# Tuning an antibody Fv against ThiS

The target is ThiS from an Oceanospirillaceae bacterium, a small sulfur carrier protein of thiamine biosynthesis. The antibody Fv sits on a largely polar site made of helical segments and their neighbouring loops.

Target sequence: MHIMLNAQPISTPDNVSLEAFLQQQSNLPDQFAIAVNQSFVAQSLYGATPLKNGDEIELLVPMQGG

Starting Fv: VH: EVQLVESGGGLVQPGGSLRLSCAASGFTFSNSDTHWVRQSPGKGLEWVARIDPGAGDTRYADSVKGRFTISADTSKNTAYLQMNSLRAEDTAIYYCSREKPFGPPALEYWGQGTLVTVSS VL: DIQMTQSPILLSASVGDRVTITCRASQDTIKWVAWYQQRTNGSPRLLIYSSKRLQSGVPSRFSGSRSGTDFTLTISSLQPEDEADYYCQQLSSSSGTFGAGTKVEIK

The predicted pose of the binder on its target:
Amino acid sequence: MHIMLNAQPISTPDNVSLEAFLQQQSNLPDQFAIAVNQSFVAQSLYGATPLKNGDEIELLVPMQGG
Amino acid sequence: EVQLVESGGGLVQPGGSLRLSCAASGFTFSNSDTHWVRQSPGKGLEWVARIDPGAGDTRYADSVKGRFTISADTSKNTAYLQMNSLRAEDTAIYYCSREKPFGPPALEYWGQGTLVTVSS
Amino acid sequence: DIQMTQSPILLSASVGDRVTITCRASQDTIKWVAWYQQRTNGSPRLLIYSSKRLQSGVPSRFSGSRSGTDFTLTISSLQPEDEADYYCQQLSSSSGTFGAGTKVEIK
């Protein structure tokens, strides 16, 4: 299936959770928060958040000075 | 400075109950998960439970599920572990720990631990 | 269930030696692995997270790496204060499995 990560299409296996998807990404920043289809997902819920084809994932990076 | 202070440990008979507390300071308590991790004398670390104080989500290790309950009071910056139906194998030092609030998970800060002894 | 198989159980080395500790994860989907140090009578201390990232305040002689399901902690030049127990951990939203631990002794 295809998932949008910060508006970039990514091919991923069917039936993966948000947590499994995030662990496969090699370039994640040190700090981030996640929204799926414009709804924030708490870290504790990553494994309980199934992804479906066409889901839009936003990787939100806090503005950090340092 | 970030601090986590466990309390409520002691000696209890098998089948008994104890409530542990984890008082937190120096960070926004509701922004990250609190974990309980235990260590039996002379043994390794064993994850016990976690709570997301913001979302209210909880998870437990199979060895304690149904007997232990993790909770939090955000107004007191305190997490709790209610331990019921205690067994000898629950004897351990119990640590609370704060998970990193963003990004890949890890247990960033740890308290000094509180000893629970379950003995006849 | 996720298992973390840690080796060796005991490692004896001299000051200045390169020390390597390994954990093998039971599933190849696991990449979020942390490493902790615990000195005698002390609490655990985070060293490495996300397999490779050095925690703030941890000396640069500590490093982490991953090859498939094998995760390693390396101490490039062992110091006397590094005598401790070391644990790997897989941490996810639903579990937090630790390896069995490695005792590092200075000979």

All structures and binding effects here are predicted by computation, not measured at the bench. Numbering is sequential along each chain rather than following an antibody scheme. Binder residues are labelled VH or VL, and unlabelled residues belong to the target.

At the start, CDR-L1 and CDR-L3 meet the helix running from E19 to Q24, while CDR-L2 reaches the loop around D30. CDR-H3 lies against Q31, F32 and Q43, and CDR-H2 covers S44 and L45.

## 1. VL S92H/S93G

In CDR-L3, VL S92 only grazes E19. VL S93 hydrogen bonds to E19 and the G47 backbone, and rests against S44.

Predicted affinity falls sharply, so the starting design remains the running best. The mutant has no reliable binding pose. Losing the hydroxyl of VL S93 is a plausible cause, though the bulky histidine could also contribute.

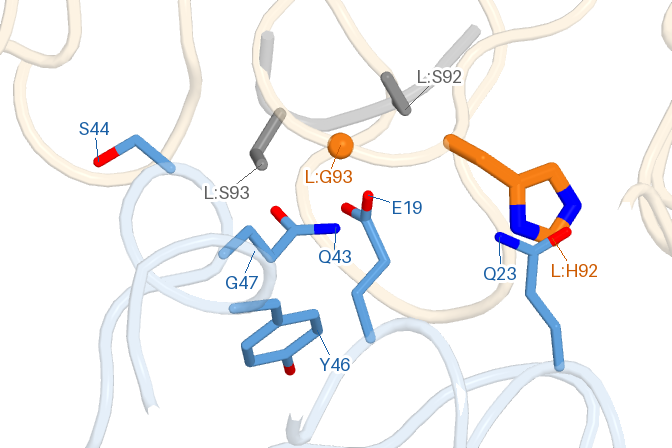
VL S92H/S93G laid onto the earlier pose near E19, S44 and G47, with old side chains gray, new ones orange and target residues blue. The close-ups each come from a single predicted structure, whose polar contacts are dashed; a bond that most other predictions lack is treated as absent in the text.

## 2. VH P101T / VL S92R

Both original residues are peripheral: VH P101 in CDR-H3 brushes Q43, as VL S92 does E19.

This is a far poorer predicted binder, and it is dropped. No dependable complex emerges. Removing proline may loosen CDR-H3, or arginine may be too large for its spot despite the nearby negative charge.

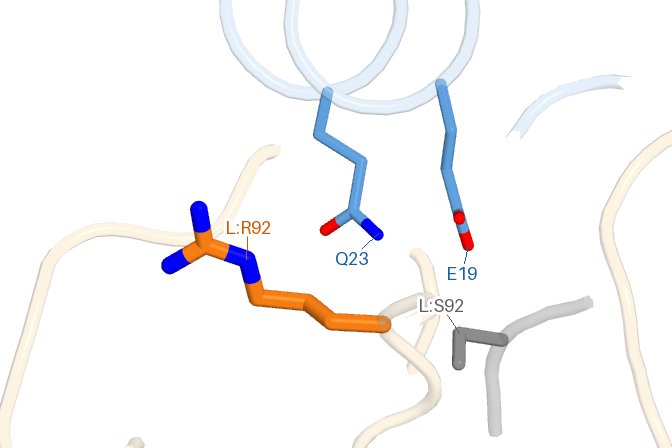
VL S92R with target E19 and Q23.

## 3. VH P101F / VL S94G

VH P101, marginally in contact with Q43, becomes aromatic. VL S94 in CDR-L3, which has no steady target contact, loses its side chain.

Predicted affinity drops far below the running best, and neither replacement is kept. With the pose uncertain, contacts offer no explanation, although either change could alter a loop's shape.

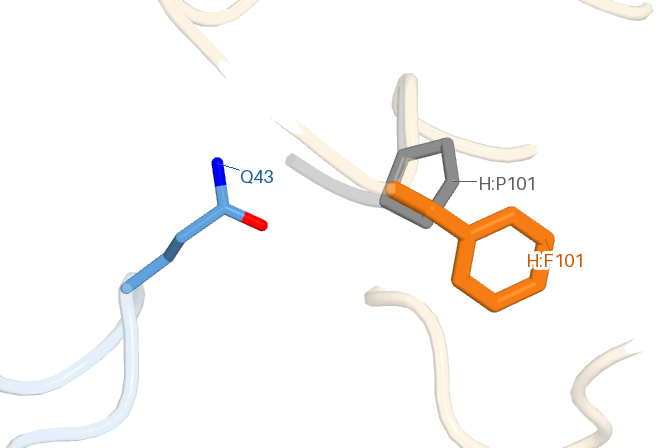
VH P101F laid onto the earlier pose beside Q43.

## 4. VL K31L/S92T

VL K31 in CDR-L1 makes a backbone hydrogen bond to Q23 and also bonds to Q24. VL S92 sits at the fringe of E19.

The pair gives a much poorer predicted binder and is discarded. Its placement is unresolved. Leucine's side chain cannot hydrogen bond to a glutamine, which may matter, but the threonine's effect cannot be separated out.

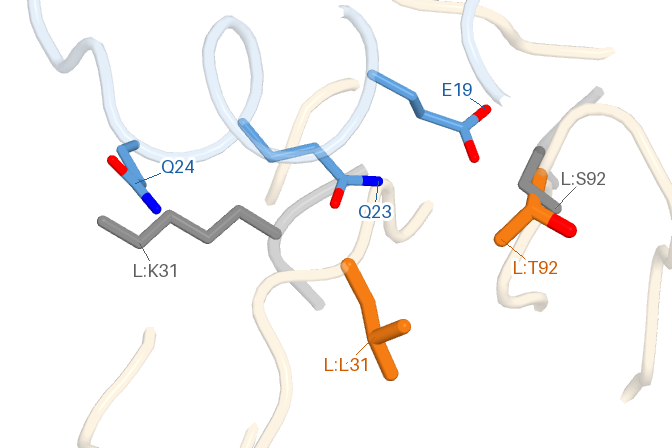
VL K31L/S92T with target E19, Q23 and Q24.

## 5. VH A55D / VL K31I

VH A55 in CDR-H2 lightly touches S44, and VL K31 engages Q23 and Q24.

Predicted affinity falls steeply, leaving the running best unchanged. Again there is no trustworthy pose. A hydrophobic residue facing the glutamines is a suspect shared with mutant 4, though the new aspartate may carry its own cost.

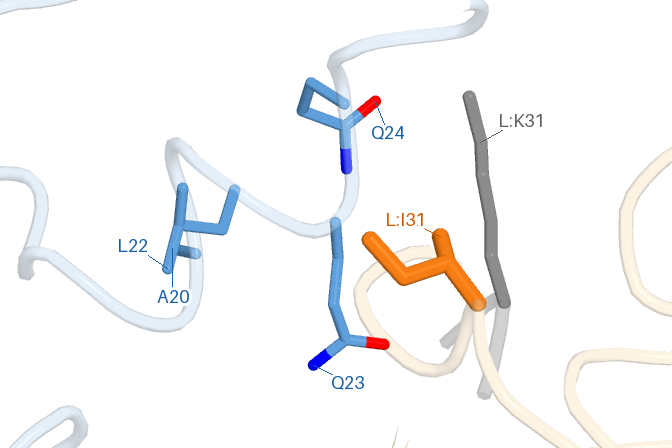
VL K31I laid onto the earlier pose near L22, Q23 and Q24.

## 6. VL T29V/W32F

In CDR-L1, VL T29 skims Q23 and Q24. VL W32 lies across E19, L22 and Q23, with a backbone hydrogen bond to Q23.

The mutant is a far poorer predicted binder and is set aside. It finds no convincing placement. Phenylalanine probably covers less of the helix than tryptophan, and valine also removes a hydroxyl near the glutamines.

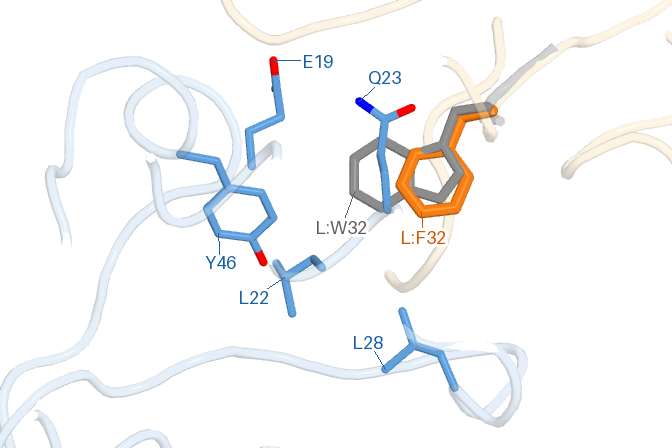
VL W32F laid onto the earlier pose near E19, L22 and Q23.

## 7. VL K31R/S93T

These conservative replacements affect VL K31, which bonds to Q23 and Q24, and VL S93, which contacts E19, S44 and G47.

Predicted affinity rises, and this becomes the running best. VL R31 keeps the glutamine bonds and adds packing against Q23. VL T93 keeps the E19 bonds and now also presses against that residue. Its bond to G47 is lost, as is the contact of VH D57 with L45. Extra packing with polar character preserved likely explains the gain, but neither replacement can take sole credit.

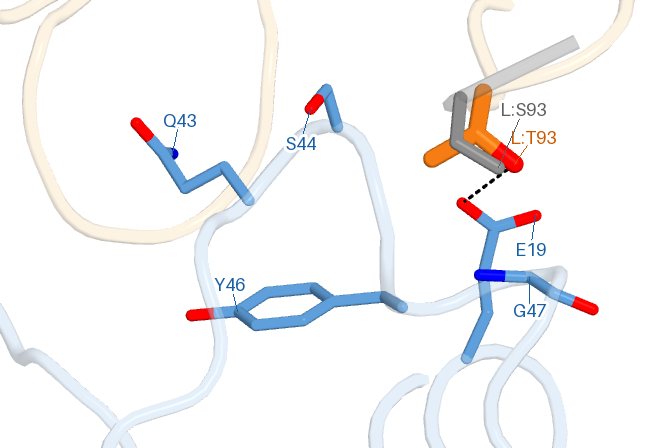
VL S93T with target E19, S44 and G47.

## 8. VH P101L / VL R53L

VH P101 grazes Q43. VL R53 in CDR-L2 lies against D30, forms a salt bridge with it and hydrogen bonds to the L28 backbone.

Predicted affinity is essentially unchanged, so mutant 7 stays. VL L53 retains only the packing against D30, while VH L101 remains marginal. Elsewhere, VL W32 and VL T93 gain contact with Y46, perhaps offsetting the lost polar bonds. Neither the proline nor the salt bridge appears indispensable here.

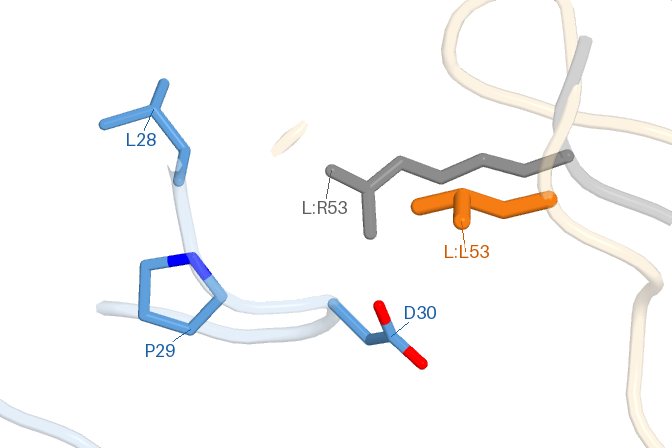
VL R53L with target L28, P29 and D30.

## 9. VH F102Q/G103E

In CDR-H3, VH F102 leans on Q31, F32 and P62. The backbone of VH G103 hydrogen bonds to the F32 backbone and to Q43.

A large fall in predicted affinity follows, and the pair is dropped. No clear pose remains. Glycine may permit a close backbone approach that glutamate obstructs, and a negative charge near D30 could hurt too. The glutamine's role is unresolved.

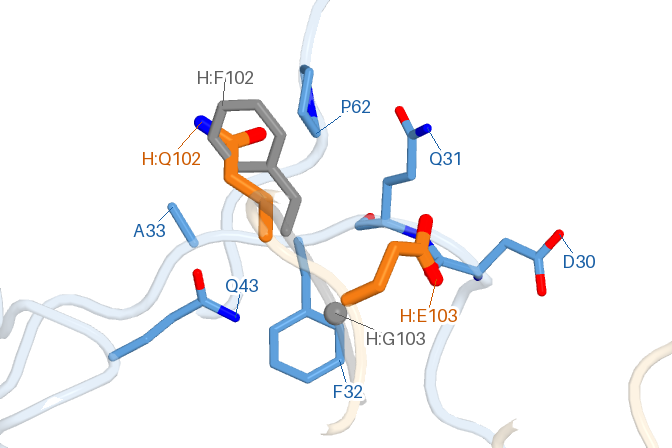
VH F102Q/G103E laid onto the earlier pose near D30, Q31, F32 and Q43.

## 10. VH F102G

This single replacement removes the ring that contacts Q31, F32 and P62.

The result is a better predicted binder and the new running best. VH G102 takes over from VH G103 in pairing with the F32 backbone, and also bonds to Q43. VH P104 shifts from F32 to D30, where VL Y49 gains packing and VL R53 loses it. The likely lesson is that a flexible, closely fitting backbone is worth more here than the aromatic ring.

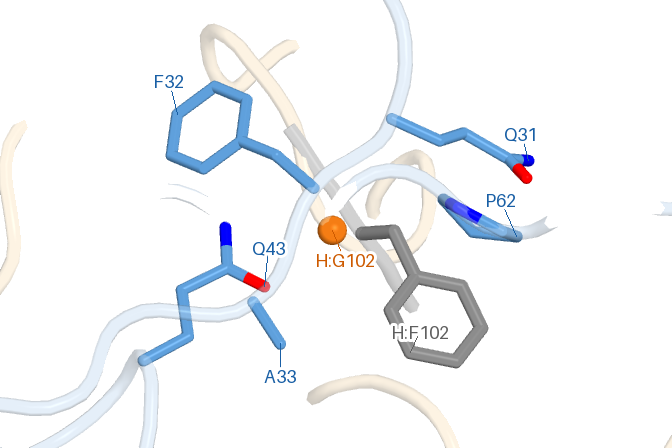
VH F102G with target Q31, F32, Q43 and P62.

## 11. VH A55I/P101K

VH A55 has only glancing contact with A42 and S44, as does VH P101 with D30, Q31 and Q43.

Predicted affinity rises, and both replacements join the running best. VH I55 now nestles against L45, while VH K101 stays peripheral. VL T93 regains the G47 bond, and VH P104 loses its packing with D30. The hydrophobic match with L45 is the most visible explanation, although lysine might help through its charge near D30.

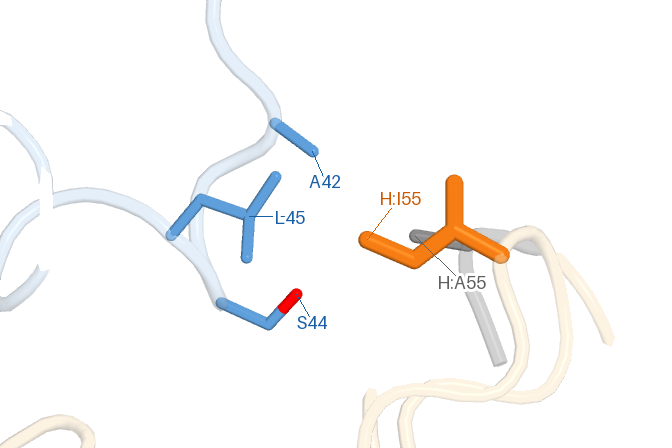
VH A55I with target A42, S44 and L45.

## 12. VL R31L

VL R31 lies along Q23 and hydrogen bonds with both Q23 and Q24.

With leucine there, the Fv is a far poorer predicted binder, so arginine stays. The modelled pose changes, and VL L31 ends up against Q8. This isolated replacement suggests that polar contacts here help set the binding orientation, which also fits mutants 4, 5 and 7.

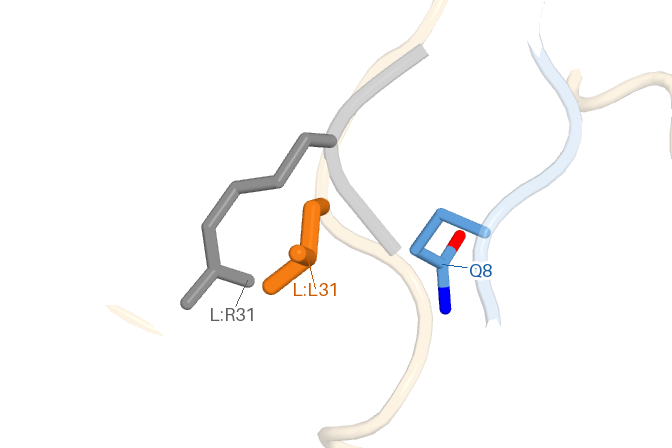
VL R31L beside Q8, with the old binder laid onto the new pose.

## 13. VH S32H/A106S

Neither VH S32 in CDR-H1 nor VH A106 in CDR-H3 consistently touches the target.

Predicted affinity holds about level, and mutant 11 remains the running best. The new side chains also stay clear of ThiS. VH G103 loses its backbone bond to Q43, apparently at little net cost.

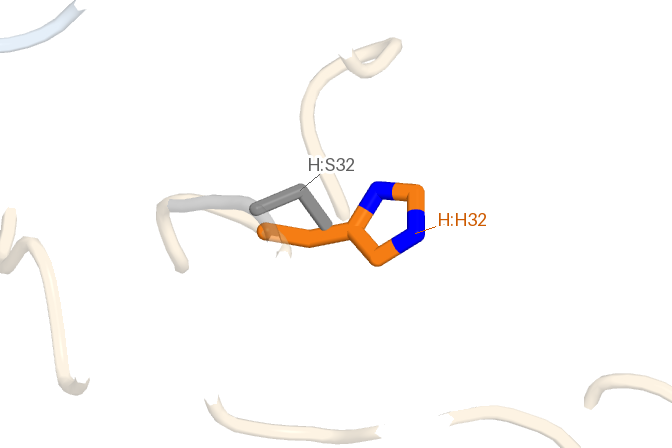
VH S32H, with no target residue close enough to draw.

## 14. VL S51A

VL S51 belongs to CDR-L2 but has no lasting target contact.

There is no appreciable change in predicted affinity, and the replacement is not carried forward. Alanine makes no steady contact either, so the hydroxyl seems to matter little.

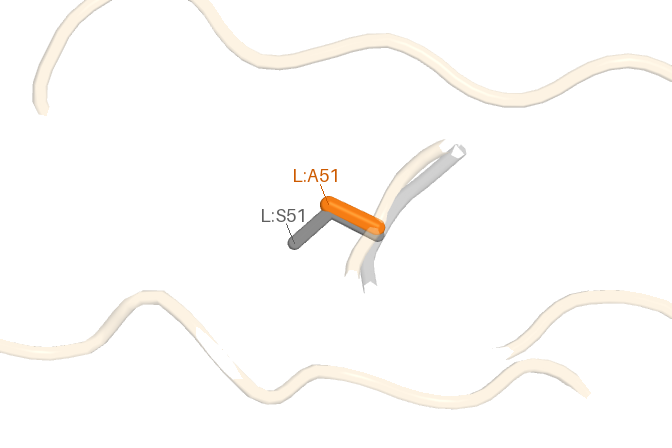
VL S51A, with no target residue near enough to show.

## 15. VL Y49R

VL Y49 is a framework residue that rests against D30 and hydrogen bonds to it.

Predicted affinity falls, so tyrosine is retained. Despite its complementary charge, arginine forms no stable target contact. VH D57 also loses contact with L45, and VL T93 its bond to G47. The rigid ring probably positions a hydrogen bond donor better than a flexible side chain can.

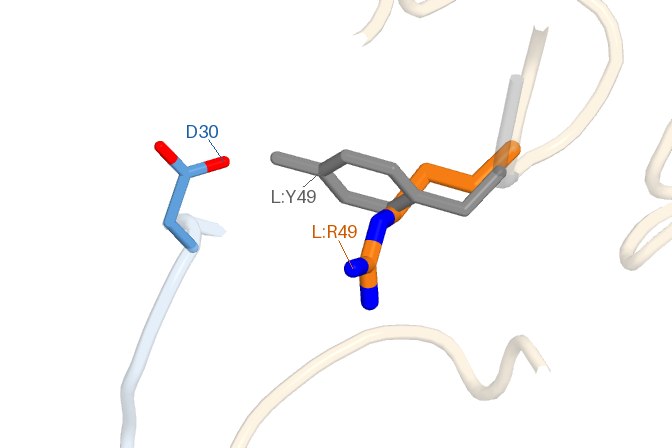
VL Y49R with target D30.

## What this target wants

The best design overall is mutant 11, carrying VH A55I/P101K/F102G and VL K31R/S93T. It is a far better predicted binder than the start, with a confidently modelled interface.

Final Fv: VH: EVQLVESGGGLVQPGGSLRLSCAASGFTFSNSDTHWVRQSPGKGLEWVARIDPGIGDTRYADSVKGRFTISADTSKNTAYLQMNSLRAEDTAIYYCSREKKGGPPALEYWGQGTLVTVSS VL: DIQMTQSPILLSASVGDRVTITCRASQDTIRWVAWYQQRTNGSPRLLIYSSKRLQSGVPSRFSGSRSGTDFTLTISSLQPEDEADYYCQQLSTSSGTFGAGTKVEIK

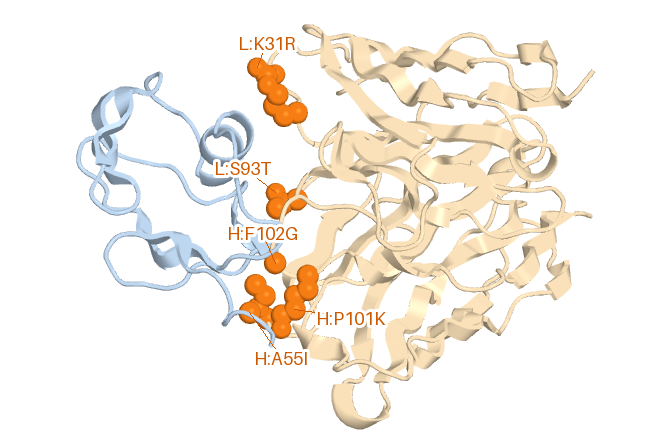
The final complex, with the target pale blue, the binder pale orange and side chains that differ from the start as orange spheres.

Along the E19 to Q24 helix, the predictions favor hydrogen bonding combined with packing: a long polar donor such as arginine at VL 31, tryptophan at VL 32 and a small hydroxyl residue such as threonine at VL 93. At F32 and Q43 they favor backbone contact through glycines at VH 102 and VH 103. D30 suits tyrosine at VL 49, while its salt bridge with VL R53 appears negotiable. Around Q43 to L45, the final model uses hydrogen bonds from VH R50, VH D52 and VH E99, plus a hydrophobic side chain at VH 55.

The clearest things to avoid are leucine at VL 31 and arginine at VL 49. The predictions also disfavor mutants that shrink VL W32, strip the hydroxyl from VL 93, enlarge VL S92 or put glutamate at VH 103, although those warnings come only from paired replacements.